# Editing a minibinder against dihydroneopterin aldolase

The target, dihydroneopterin aldolase from Synergistota: MLYTLVVEGMRFHAFHGSLEVERELGQVLDISINFSYRAEPGEEDLPEKTFPYQKAYEIVQSIVMNTKFRTAEALALAISRQLLKGCPTGEFVQTTIKRGQLYVPGVLDHVGVTVEVCREDLED

The starting binder, 78 residues long: MSREKLERRIKLANEFLDEMGYSGEENAIPMLYTKSEGKEFIKVYKELKKKDPKFADLRLRYEIDPNGNTWIYLWLQR

Predicted starting complex, target first:
């Protein structure tokens, strides 16, 4: 049986980006994941056969707070790879990074990137 | 954090917003500090604004989050 852990709206103030203002002053990043893992029939009520959201949060936080990428794509990929490495039964992850500090003329709610990584992508 | 570093951050924010032609709180730059750093940031901001007219349009708002940290928002208002 394939289950998806959903963790939405993890907010961090961090220094990722290509602009000096982003790298020196920081910005708020809103990070969400959909992490798919497999468990056998009858294992659904066994906590040790699930991927706990606390571990997922810790992995995301560790990458966000201990790295400094120029692009949201690179950050999202790094998070995705580490989540899969942290859960052997994990098969697929979708990581979305949204930012609300938009430096364009006009009205937008947010701009974001989504990366989709499967376990086979770790081998490249 | 040193006073000199806080001054550089305020200058960077002001210069960026001015160069981009941004005005209004919707374009605010958010920053996060400890309680003590936030107090010092606000003090430095007020001193720079009094001394140097290039900061005349720079505005500051702050909020304290549940953990006691200071969120600071800087923008230009023309």
């Amino acid at each position: 049986m394939l289950y998806t852990l959903v963790v939405e709206g993890m907010r961090f103030h961090a220094f990722h980006g290509s602009l000096e203002v982003e790298r020196e002053l920081g910005q708020v990043l809103d990070i969400s994941i959909n992490f798919s893992y497999r468990a056998e029939p009858g294992e659904e009520d066994l906590p040790e056969k699930t991927f706990p959201y606390q571990k997922a949060y810790e992995i995301v936080q560790s990458i966000v707070m201990n790295t400094k990428f120029r692009t949201a794509e690179a950050l999202a990929l790094a998070i995705s790879r580490q989540l899969l490495k942290g859960c052997p039964t994990g098969e697929f992850v979708q990581t979305t990074i949204k930012r609300g500090q938009l430096y364009v003329p006009g009205v937008l709610d947010h701009v974001g990137v989504t990366v989709e990584v499967c376990r086979e992508d770790l081998e490249d | 954090m040193s006073r000199e570093k806080l001054e550089r951050r305020i200058k960077l924010a002001n210069e960026f917003l001015d160069e981009m032609g941004y005005s209004g709180e919707e374009n605010a730059i958010p920053m996060l500090y400890t309680k003590s750093e936030g107090k010092e940031f606000i003090k430095v901001y007020k001193e720079l604004k009094k001394k140097d007219p290039k900061f005349a349009d720079l505005r500051l708002r702050y909020e304290i989050d549940p953990n006691g940290n200071t969120w600071i928002y800087l923008w230009l208002q023309r």

The site combines a helical stretch of the target (E20, V21, E24, L25), strand residues H13 and V28, and a loop around Y103. The binder meets it mainly with its first helix, its first strand and the loop between them. All structures and outcomes here are computed predictions, and real binding may differ.

Each mutant is made from the best design so far and compared with it. An edit is carried forward only if it scores above that design.

## I29→V

Binder I29, on the first strand, rests against target V21 and L25. The mutant scores below the starting design. Valine keeps target L25 but loses V21, suggesting that isoleucine's extra carbon is needed to span both.

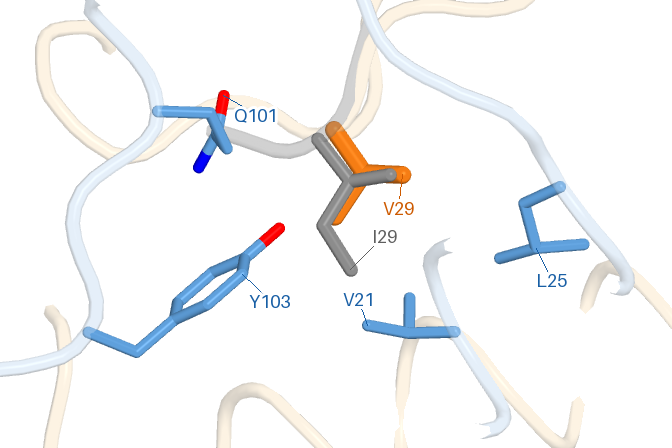
I29→V beside target V21, L25, Q101 and Y103, with the old side chain gray, the new one orange and target residues blue. Dashes in these pictures mark polar contacts in a single prediction; only those that persist from model to model count as bonds in the text.

## A13→L

Binder A13, in the first helix, just grazes target L25. Predicted binding is greatly reduced with leucine. The binder can no longer be placed reliably, perhaps because there is no room here for a larger side chain.

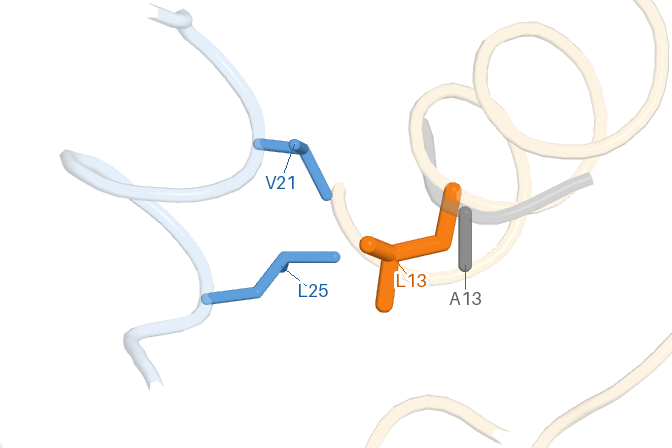
A13→L laid onto the earlier design's pose, near target V21 and L25.

## F16→L

Binder F16, in the first helix, lies against target V21 and Y103. The mutant is far inferior by the score. No dependable binding arrangement emerges, so hydrophobicity alone seems insufficient to replace the phenyl ring.

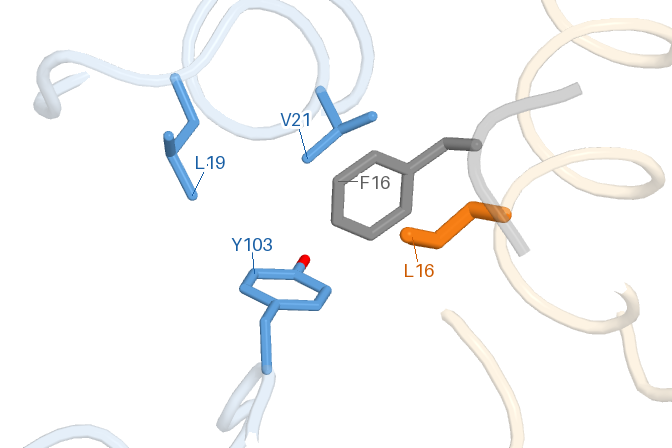
F16→L with target L19, V21 and Y103.

## L32→H

Binder L32, on the first strand, contacts target H13. The edit is expected to reduce affinity sharply. Histidine still touches target H13, so the contacts do not explain the drop, although partly burying a polar ring may be costly.

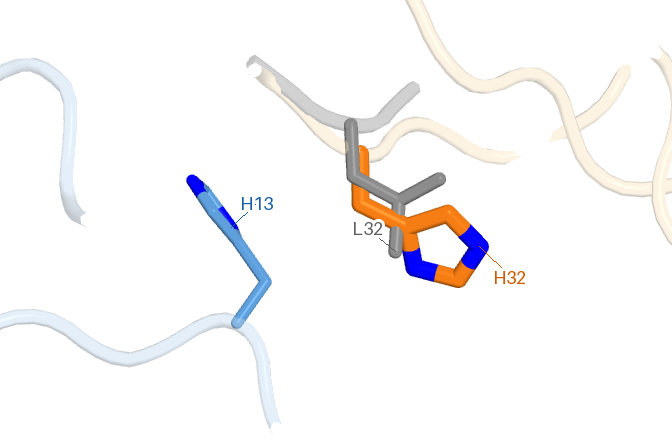
L32→H beside target H13.

## L12→S

Binder L12, in the first helix, sits against target E20, E24 and L25. Serine scores far below leucine. The binder's placement becomes uncertain, plausibly because a small polar group cannot cover target L25 and the nonpolar stems of the glutamates.

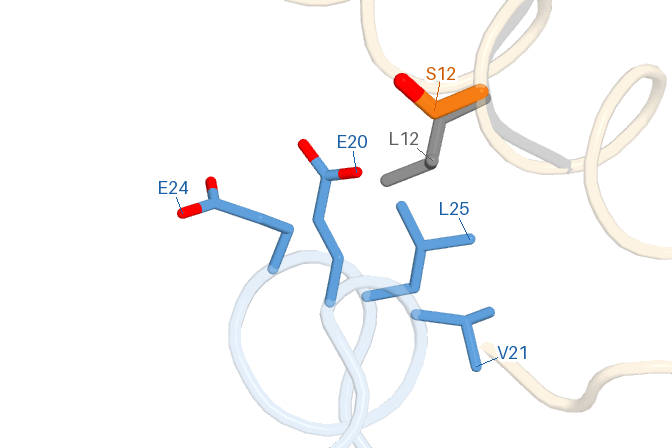
L12→S laid onto the earlier design's pose, with target E20, V21, E24 and L25.

## Y22→L

Binder Y22, in the loop after the first helix, touches target Y103 and hydrogen-bonds to the backbone of target Y103 and V104. Predicted binding is improved, and this mutant becomes the best design so far. Leucine gives up the hydrogen bonds but stays against target Y103, which binder I29 now also reaches. Better nonpolar packing around that ring may outweigh bonds that have to compete with water.

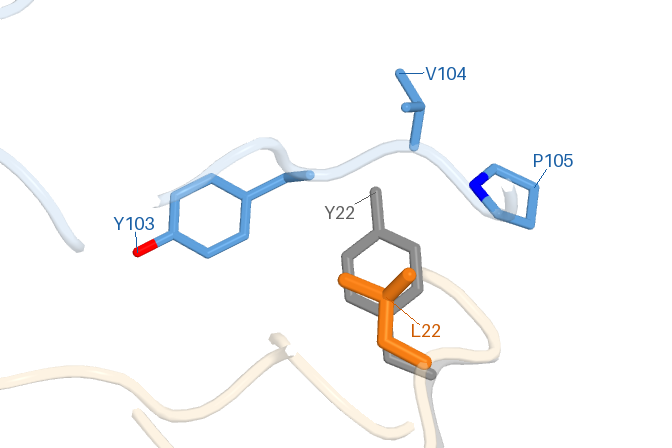
Y22→L with target Y103, V104 and P105.

## F16→H

In the design carrying L22, binder F16 contacts target L19, V21 and Y103. The mutant is inferior by the score. Histidine keeps target V21 and Y103 but loses L19. Binder M20 replaces I29 against target Y103, and the backbone of binder A28 gains a hydrogen bond to target Q101. These gains apparently cannot offset a smaller, more polar ring.

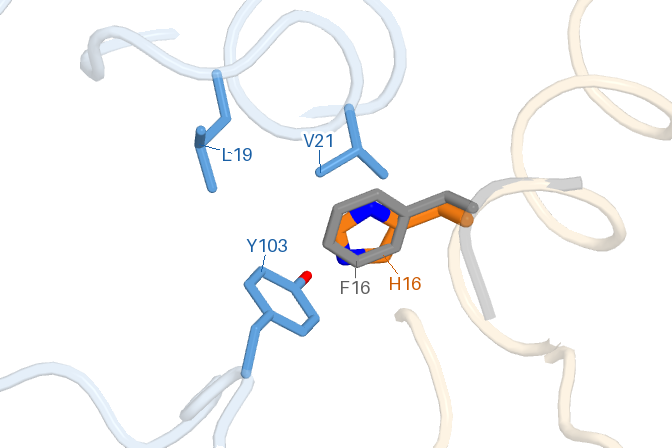
F16→H with target L19, V21 and Y103.

## L12→H

Binder L12 now touches target V21 as well as E20, E24 and L25. With histidine, predicted binding is strongly reduced. The prediction yields no trustworthy complex, and a flat, polar ring is probably a poor match for the space leucine fills.

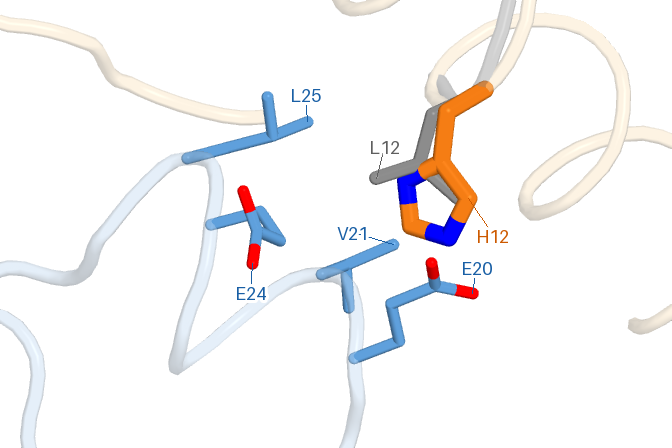
L12→H laid onto the earlier design's pose, with target E20, V21, E24 and L25.

## A28→F

Binder A28, in the loop before the first strand, makes only glancing contact with target Q101. Predicted binding is essentially unchanged, so alanine stays. Phenylalanine does lie against target Q101, but covering this polar residue seems to add little.

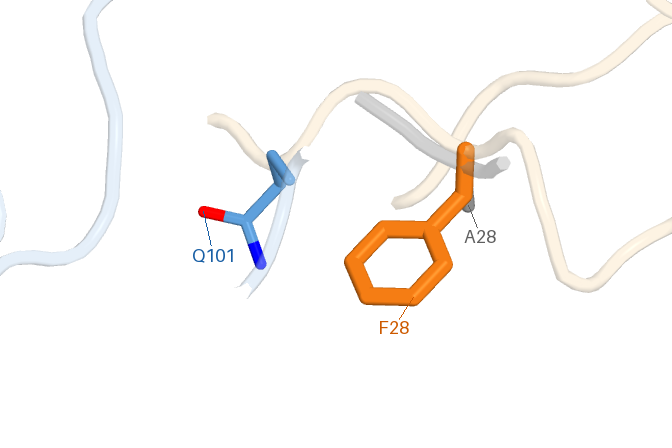
A28→F beside target Q101.

## M31→D

Binder M31, on the first strand, leans on target L25. The mutant scores far below the best design so far. It has no reliable docked position, likely because aspartate puts a charge against a hydrophobic side chain.

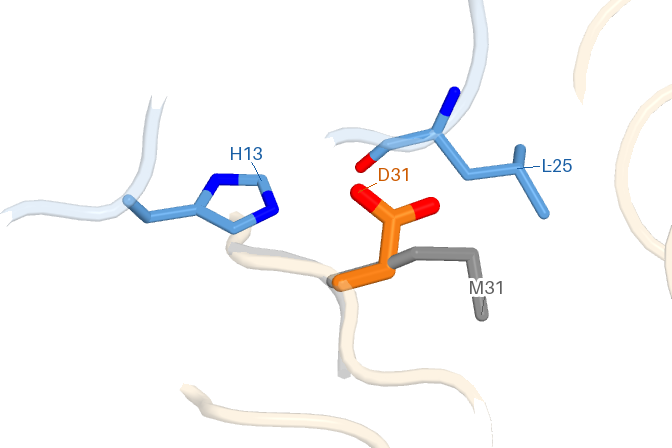
M31→D with target H13 and L25.

## F16→I

Binder F16 spans target L19, V21 and Y103. Isoleucine is expected to reduce affinity. It retains target V21 and Y103 but misses L19, and binder I29 leaves target Y103. Binder M20 gains contact with target Y103 and V104, while binder R9 hydrogen-bonds to the backbone of target E24. The interface appears to adjust without making up for the reach of the phenyl ring.

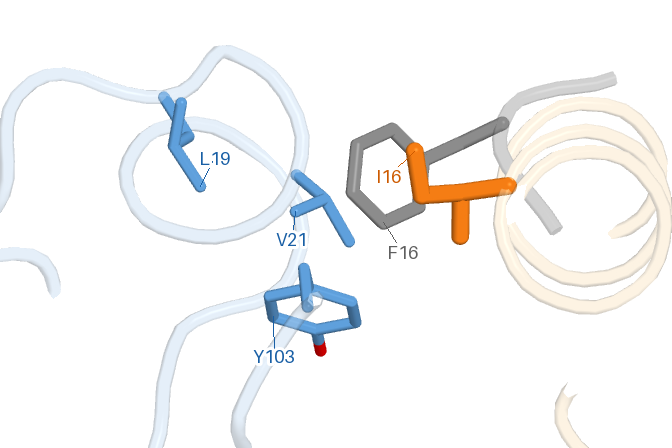
F16→I with target L19, V21 and Y103.

## L12→F

Binder L12 nestles among target E20, V21, E24 and L25. By the score, phenylalanine is much inferior. The binding mode is left in doubt. Since this replacement is also hydrophobic, the likely problem is size or shape.

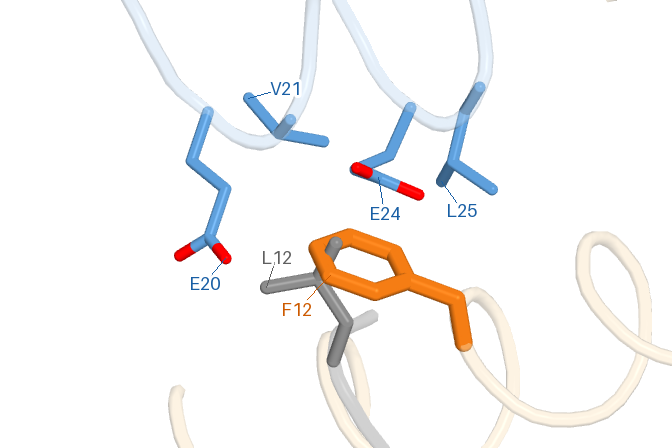
L12→F with target E20, V21, E24 and L25.

## M20→W

Binder M20, late in the first helix, brushes target Y103. The mutant scores about level with the best design so far and is not kept. Tryptophan reaches target L19, which may bring little because binder F16 already contacts it.

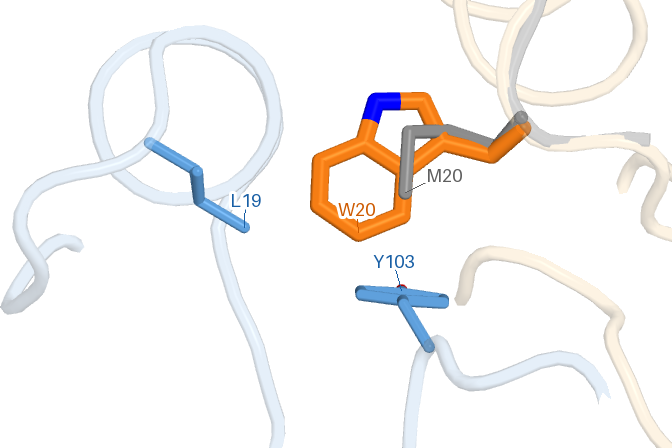
M20→W with target L19 and Y103.

## L12→V

Binder L12 contacts E20, V21, E24 and L25 along the target helix. Predicted binding is reduced with valine, which holds target E20 and L25 but loses V21 and E24. Binder R8 gains a salt bridge to target E20, and binder R9 a hydrogen bond to the backbone of target E24. Valine seems similar enough to preserve the binding mode but too short to fill the space.

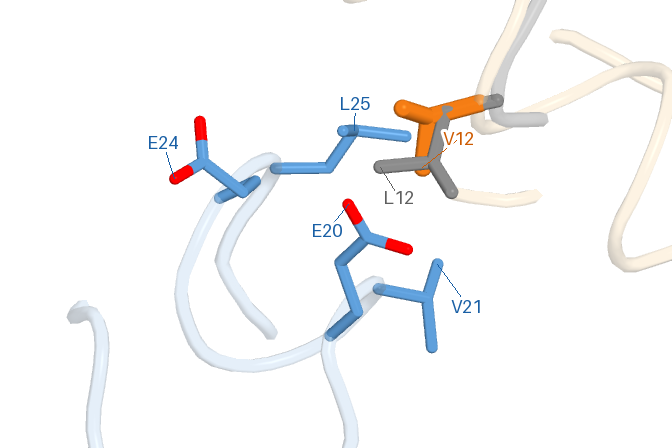
L12→V with target E20, V21, E24 and L25.

## E26→R

Binder E26, in the loop after the first helix, has no persistent contact with the target. The mutant scores above the best design so far and replaces it, carrying both L22 and R26.

Arginine itself only skims target G106 and V107. However, binder N27 now hydrogen-bonds to the backbone of target L102 and V104, and binder L22 reaches target P105, while a salt bridge between binder R8 and target E24 is lost. The benefit is probably indirect, from the two loops settling closer together.

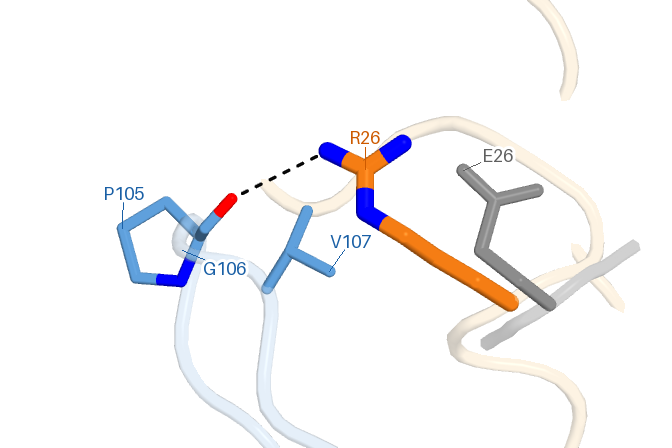
E26→R with target P105, G106 and V107.

## F16→H alongside L22 and R26

With R26 in place, binder F16 still touches target L19, V21 and Y103. Histidine is expected to reduce affinity greatly. It again loses target L19. Binder N27 also loses its bonds to the target backbone and binder L22 leaves target P105, while binder R8 regains target E24 and binder M20 contacts target Y103. The penalty may be larger in this design because the loop contacts depend on how F16 seats the binder.

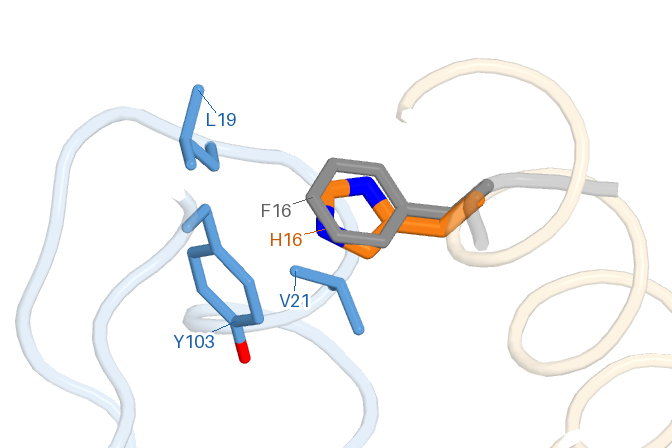
F16→H with target L19, V21 and Y103.

## F55→L

Binder F55 lies in a loop and makes no lasting target contact. The mutant scores about the same and is not carried forward. Leucine does not engage the target either, which likely explains the result.

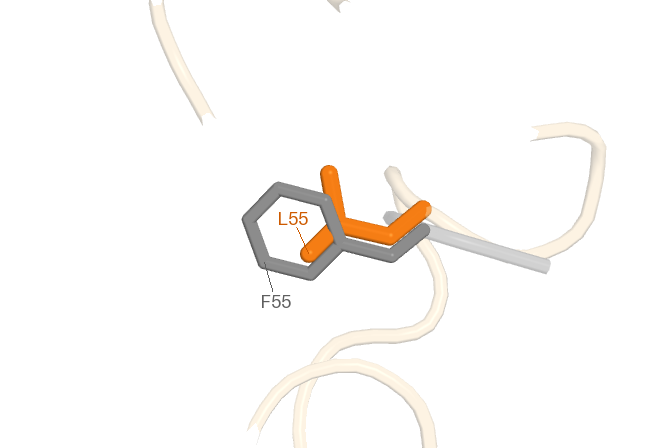
F55→L, with no target residue close enough to be drawn.

## K39→E

Binder K39, in the second helix, has no regular partner on the target. Predicted binding is effectively unchanged, and lysine stays. Glutamate also finds no partner, so the charge here seems to matter little to the interface.

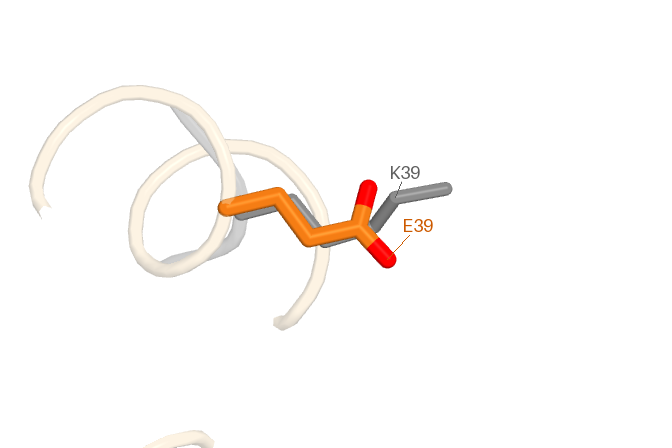
K39→E, with no target residue near enough to show.

## E15→R

Binder E15, in the first helix, does not consistently touch the target. The mutant is comparable by the score and is not kept. Arginine grazes target E20, apparently too loosely for the opposite charges to help.

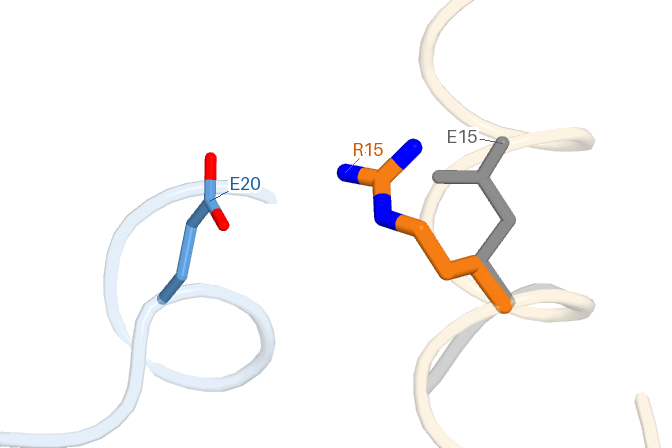
E15→R beside target E20.

## The resulting design

The best design overall carries Y22→L and E26→R: MSREKLERRIKLANEFLDEMGLSGERNAIPMLYTKSEGKEFIKVYKELKKKDPKFADLRLRYEIDPNGNTWIYLWLQR

It scores far above the starting design, and its interface is predicted with confidence.

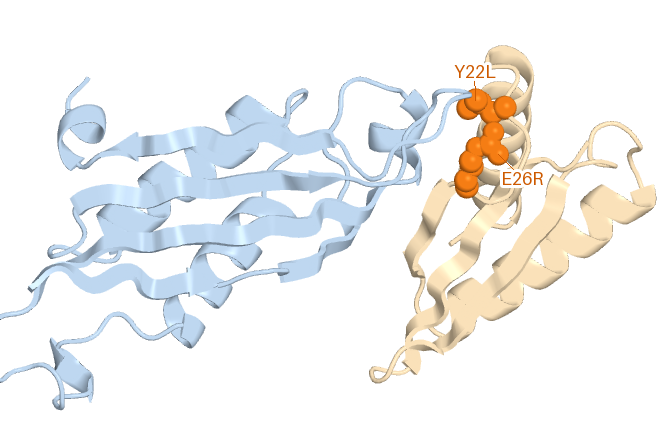
The whole final complex, with the target pale blue, the binder pale orange and the side chains from Y22→L and E26→R as orange spheres.

## What this target wants from a binder

The predictions favor closely fitted hydrophobic side chains over target L19, V21, L25 and Y103. Binder position 12 does best with leucine: valine scores below it, and serine, histidine and phenylalanine far below. Position 16 favors phenylalanine, which bridges the target's helix and loop, over leucine, isoleucine or histidine.

On the binder's first strand, the favored residues are isoleucine at 29 and methionine at 31, both against target L25, and leucine at 32 against target H13. Binder P30 hydrogen-bonds through its backbone to target H13 and touches V28 and Q101. Binder W71 covers target H13 and V28, and binder R9 rests on target L25. These three positions are unedited, so their preferences are unknown.

In the binder's loop, the predictions favor leucine at 22 against target Y103, V104 and P105. They also favor arginine at 26, which appears to help binder N27 bond to the target backbone.

The changes to avoid, by these predictions, are extra bulk at binder position 13, smaller side chains at 12, 16 or 29, and polar or charged replacements in the hydrophobic patch. The edits tried at binder positions 15, 20, 28, 39 and 55 make little difference, and an added contact does not by itself improve predicted binding.